Biochemist: The target is a DUF4365 domain-containing protein from Ruminococcus, and the binder is a 64-residue minibinder.
Target sequence: MASRKSTHVTETRSRTKFAAMIANYRNGDALFREITERDYGIDGLLELFNDGIPTGKFALIQLKGSASTIVPLKTEPFVSVGGVSASNIQYAFQTNIPVIIVYISLKTGSSYYYADMHTIVSEDILETAQNNESGKTTLRIPVGNCALDNIEPLVEIINNYYERRQSN
Starting binder: SNPYLVYARRILEQIKESIQNGESDEIIDKLVDMYFSLLPYISFEDRKEILKELEEFLEEEAKK
All the structures here, and every change in binding, are computed predictions, not measurements. The first step is L58A, in helix 3 of the binder. What does it do to the binder's affinity for the target?

Structural biologist: It is predicted to lower it, by a large margin, so the starting design stays the current lead. Leu58 lies against the target's Thr12 and Arg13. The model finds no reliable placement for Ala58, so its contacts can't be read. Alanine is much smaller, and probably fills less of that space.

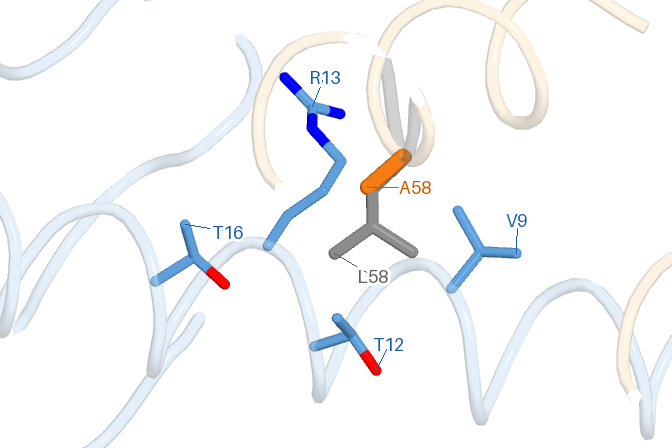
Close-up of L58A with the old side chain in gray, the new one in orange and the target's Val9, Thr12, Arg13 and Thr16 in blue. Only one of the repeated predictions is pictured each time, with dashes for its possible hydrogen bonds; the text counts only contacts that most of the models share.

Biochemist: Next is V32Q, in helix 2. Is it tolerated without loss of affinity?

Structural biologist: No, a large loss is predicted, and the edit is dropped. Val32 rests on the target's Thr12, while Gln32 has no placement the model trusts. A likely reason is polarity: glutamine swaps a compact greasy side chain for a longer polar one.

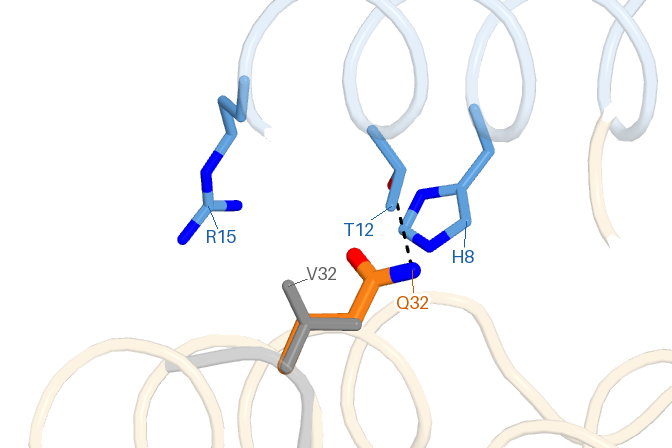
Close-up of V32Q, with the target's His8, Thr12 and Arg15.

Biochemist: I11T is in helix 1. Does it make the binder–target association less stable?

Structural biologist: No, the association is predicted to become more stable, a plain gain, and I11T joins the current lead. The contacts don't explain it: neither Ile11 nor Thr11 holds a steady contact with the target.

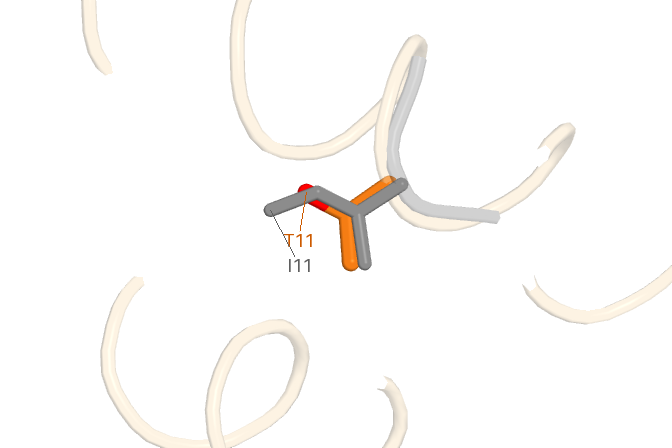
Close-up of I11T, where no target residue is close enough to be drawn.

Biochemist: With Thr11 in place, the next step is K48H, in helix 3. Does it reduce binding to the target?

Structural biologist: No, predicted binding holds at about the same level, so Lys48 stays. Lysine lies along the target's Ala23 and Asn24. Histidine keeps both and adds Ala20. Either side chain seems able to cover this patch, and the extra neighbor brings no clear benefit.

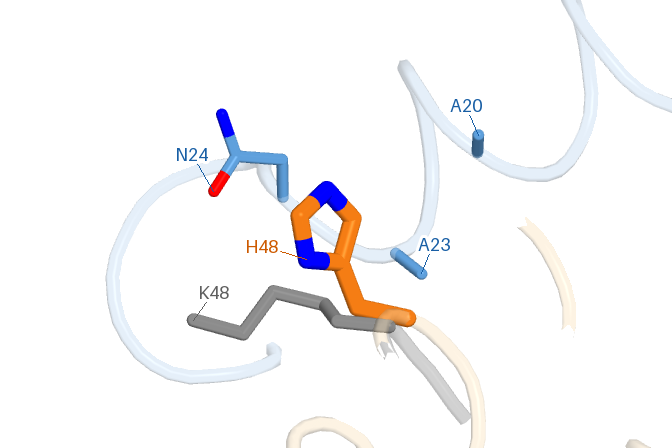
Close-up of K48H, with the target's Ala20, Ala23 and Asn24.

Biochemist: D25E keeps the charge but lengthens the side chain, in helix 2. How does the variant stack up against the current lead on binding?

Structural biologist: Roughly level, by prediction, so Asp25 is kept. Asp25 sits against the target's Arg4. Glu25 also reaches the target's His8 and is modelled in a salt bridge with Arg4. Both acids suit a basic partner, which may be why the choice matters little.

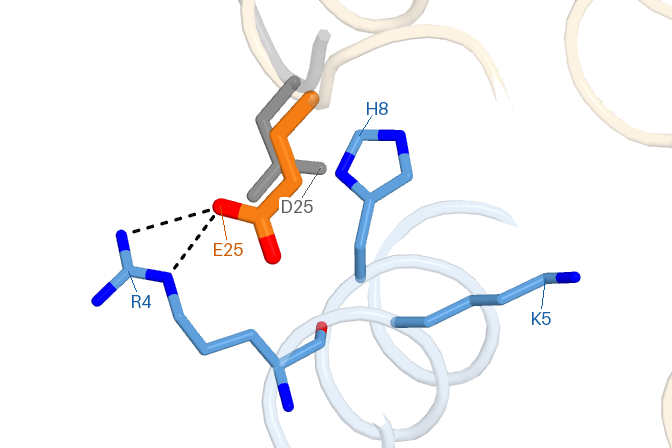
Close-up of D25E, with the target's Arg4, Lys5 and His8.

Biochemist: F44N trades an aromatic ring for a small amide at the start of helix 3. Is this variant an improvement over the current lead for binding the target?

Structural biologist: Yes, a plain improvement is predicted, and F44N is carried forward with I11T. Phe44 covers the target's Asn27 and Gly28. Asn44 keeps Gly28 and hydrogen-bonds to the backbone of the target's Ala23, although the binder's Leu51 loses its contact with the target's Ala20. The new polar contact plausibly outweighs the lost ring.

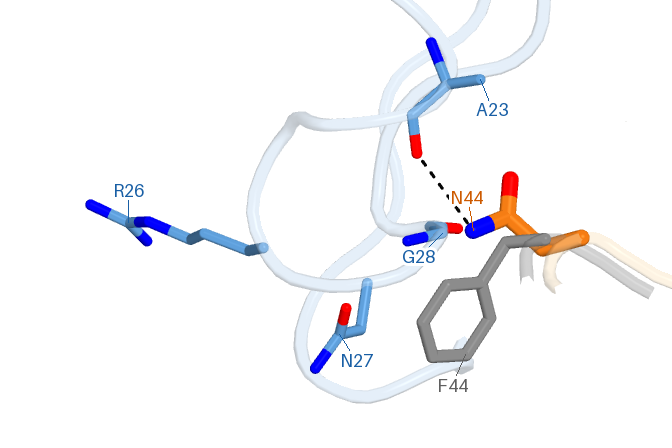
Close-up of F44N, with the target's Ala23, Arg26, Asn27 and Gly28.

Biochemist: The same position is edited again: N44D. What does that do to the binder's affinity for the target?

Structural biologist: It is predicted to lower it, and by a lot, so Asn44 stays. Asp44 loses the hydrogen bond to the backbone of Ala23 and only grazes the target's Asn27 and Gly28. Elsewhere, the binder's Glu55 gains contact with the target's Lys17. Asparagine and aspartate are nearly the same size, so the added negative charge is the likely problem.

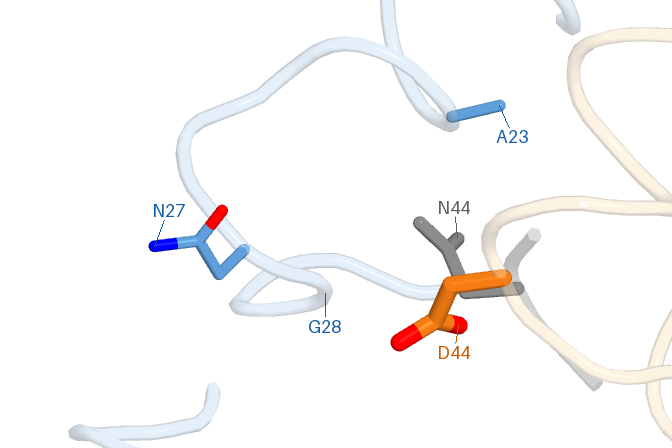
Close-up of N44D, with the target's Ala23, Asn27 and Gly28.

Biochemist: P40D moves to the loop between helices 2 and 3. Is it tolerated without loss of affinity?

Structural biologist: No, the predicted loss is large, and Pro40 remains. Proline sits on the target's Leu31 and Arg33. Asp40 makes only glancing contact with the target's Phe32 and Arg33, and no salt bridge appears. Losing a nonpolar surface beside Leu31 may be part of the cost.

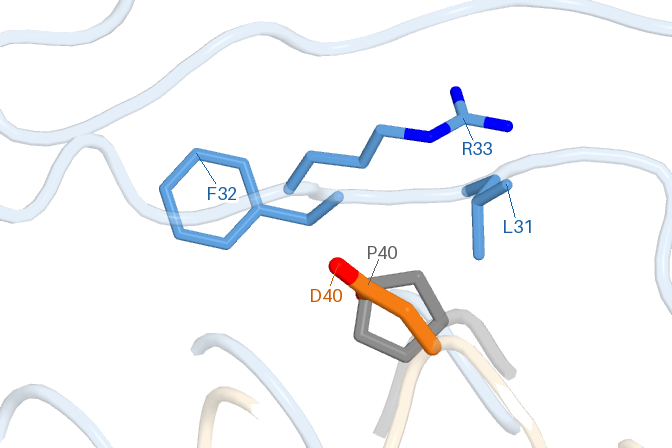
Close-up of P40D, with the target's Leu31, Phe32 and Arg33.

Biochemist: E55L replaces a charged residue with a greasy one in helix 3. Does it make the binder–target association less stable?

Structural biologist: No, predicted stability is about the same, so the current lead keeps Glu55. Glutamate forms a salt bridge with the target's Lys17. Leu55 instead lies against the target's Thr16 and Lys17. The binder's Leu51 regains the target's Ala20, while the binder's Glu59 loses its salt bridge with Lys17. Greasy contact may roughly offset the lost charge pairing.

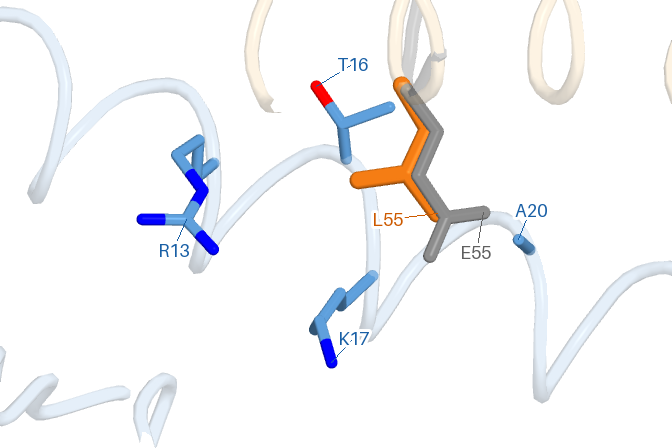
Close-up of E55L, with the target's Arg13, Thr16, Lys17 and Ala20.

Biochemist: Back to the loop with P40W. Does this edit reduce binding to the target?

Structural biologist: Yes, it is predicted to reduce it greatly, and it is set aside. Trp40 hydrogen-bonds to the backbone of the target's Phe32 and keeps Arg33, but gives up Leu31. Tryptophan is far bulkier than proline, so it may simply fit poorly here.

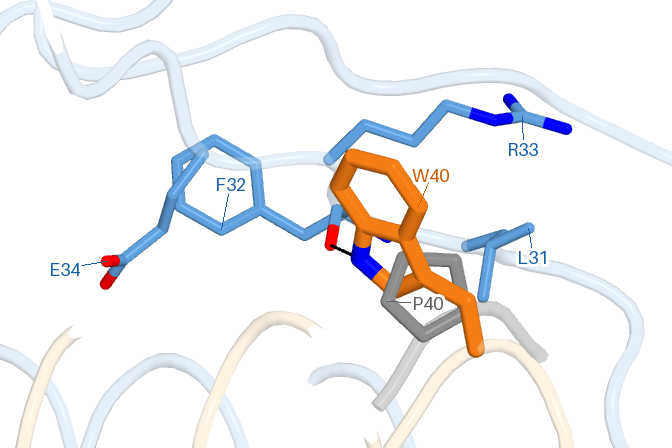
Close-up of P40W, with the target's Leu31, Phe32, Arg33 and Glu34.

Biochemist: P40E tries an acid at that position, one longer than aspartate. How does it stack up against the current lead on binding?

Structural biologist: Behind it, by prediction: a plain drop, though not a large one. Glu40 keeps the target's Leu31 and Arg33 and even adds a salt bridge with Arg33, so the contacts don't explain the loss. Proline is unusually rigid, and the loop may depend on that, which would fit all three replacements.

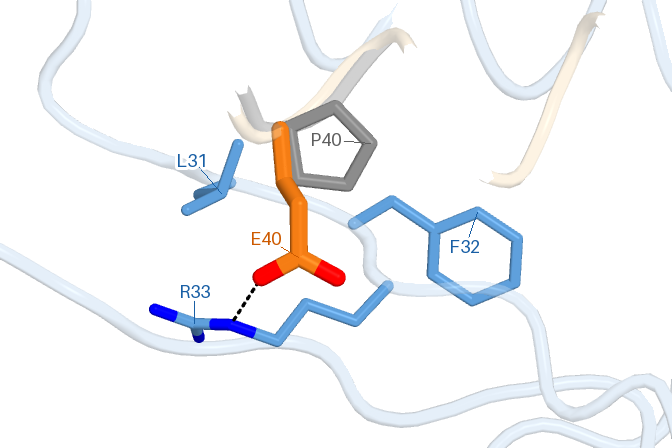
Close-up of P40E, with the target's Leu31, Phe32 and Arg33.

Biochemist: With Pro40 still in place, D29E lengthens an acid in helix 2. Is this variant an improvement over the current lead for binding the target?

Structural biologist: No, it is predicted to be on par, so Asp29 stays. Aspartate both touches and hydrogen-bonds to the target's His8. Glu29 keeps the touch but not the hydrogen bond. That bond probably contributes little overall.

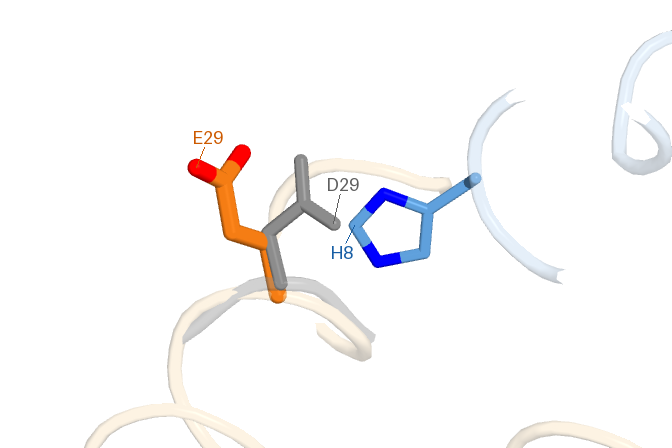
Close-up of D29E, with the target's His8.

Biochemist: E59D goes the other way, shortening an acid in helix 3. What does it do to the binder's affinity for the target?

Structural biologist: It is predicted to raise it, a plain gain, and E59D joins I11T and F44N in the current lead. Glu59 has a salt bridge with the target's Lys17, whereas Asp59 pairs with both Arg13 and Lys17. The binder's Leu51 also regains the target's Ala20, and its Glu55 now rests on Lys17 as well. Pairing with two basic residues is the likely advantage.

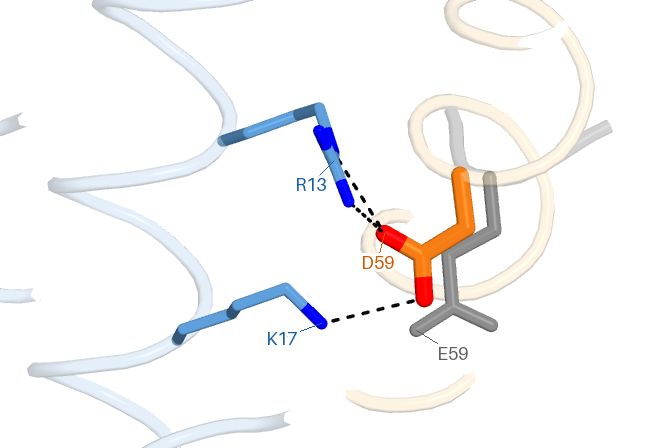
Close-up of E59D, with the target's Arg13 and Lys17.

Biochemist: L51F puts a larger, aromatic side chain in the middle of helix 3. Is it tolerated without loss of affinity?

Structural biologist: No, a large loss is predicted, and Leu51 stays. Leucine covers the target's Ala19 and Ala20, and Phe51 covers both plus Ala23. Yet the binder's Pro40 loses the target's Leu31 and its Arg47 loses Ala23, while its Asn44 gains Ala23. The ring's extra bulk may disturb the fit around it.

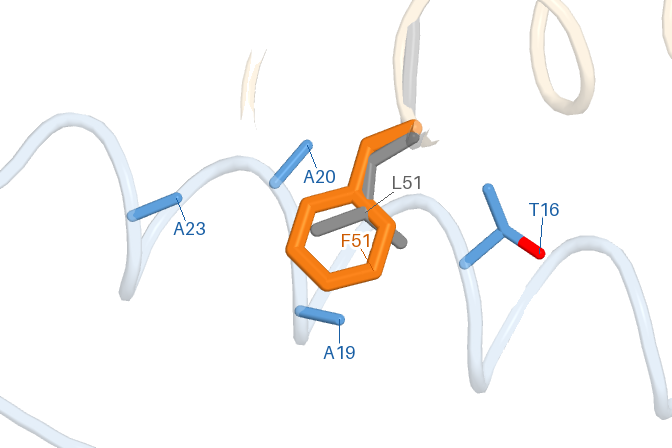
Close-up of L51F, with the target's Thr16, Ala19, Ala20 and Ala23.

Biochemist: Y35F removes only a hydroxyl, in helix 2. Does it make the binder–target association less stable?

Structural biologist: No, predicted stability is about the same, and Tyr35 is kept. Neither side chain holds a steady contact with the target, which fits the small effect. Two contacts elsewhere do drop out: the binder's Asp33 with the target's Thr36, and its Arg47 with Ala23.

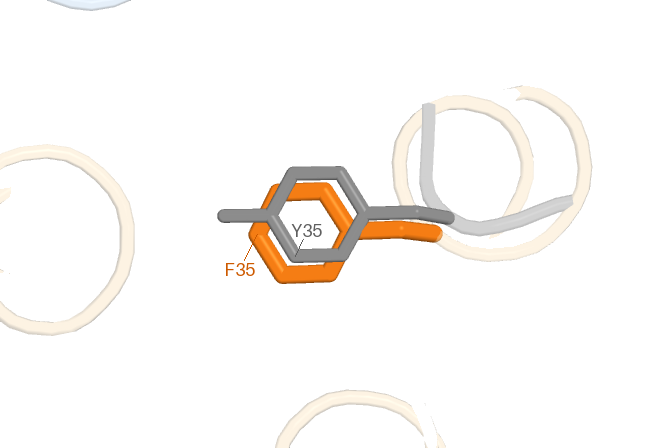
Close-up of Y35F, where no target residue is close enough to be drawn.

Biochemist: E55K reverses the charge at a position already tried with leucine. Does it reduce binding to the target?

Structural biologist: Yes, a plain reduction is predicted, and Glu55 stays. Glutamate contacts the target's Lys17 and forms a salt bridge with it. Lys55 does neither, only brushing the target's Thr16, and the binder's Asp59 loses its own salt bridge with Lys17. Two positive charges likely repel here, whereas neutral leucine avoids that.

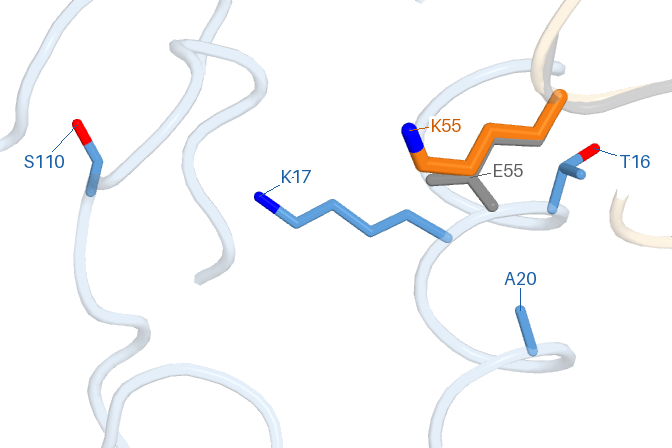
Close-up of E55K, with the target's Thr16, Lys17, Ala20 and Ser110.

Biochemist: Which design comes out best overall?

Structural biologist: The one carrying I11T+F44N+E59D, which is predicted to bind far better than the start. Whether it really binds is unknown.
Final design: SNPYLVYARRTLEQIKESIQNGESDEIIDKLVDMYFSLLPYISNEDRKEILKELEEFLDEEAKK

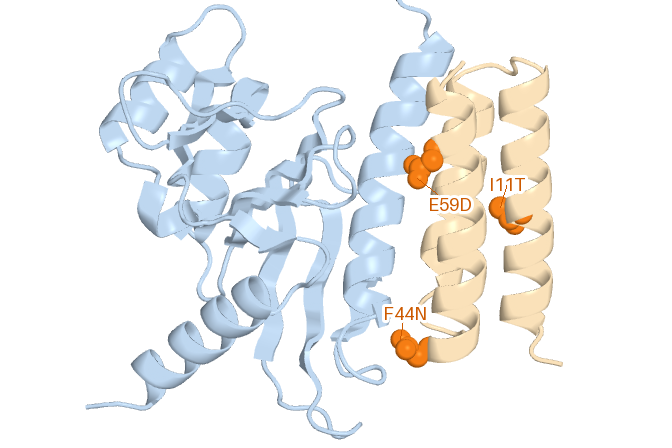
The whole final complex, with the target in pale blue, the binder in pale orange and the side chains that differ from the start as orange spheres.

Biochemist: So what does this target want from a binder?

Structural biologist: The predictions favor a greasy core flanked by acids. In the core, Val32 and Leu58 meet the target's Thr12, and Leu51 covers Ala19 and Ala20. Avoid glutamine at 32, alanine at 58 and phenylalanine at 51.

Around it, the target's basic residues call for negative charge. Asp59 does better than glutamate, facing Arg13 and Lys17. At 55, glutamate or leucine serves, but lysine does not. At 25 and 29, either acid will do.

Near the target's Ala23 and Gly28, position 44 favors a small, neutral, polar asparagine over phenylalanine, and especially over aspartate. Position 48 accepts lysine or histidine. In the loop, keep Pro40: aspartate, glutamate and tryptophan all fare worse, even where they gain a polar contact.

Biochemist: And position 11?

Structural biologist: Threonine is favored over isoleucine there, but with no contact to explain it, that is a result to note, not a rule to build on.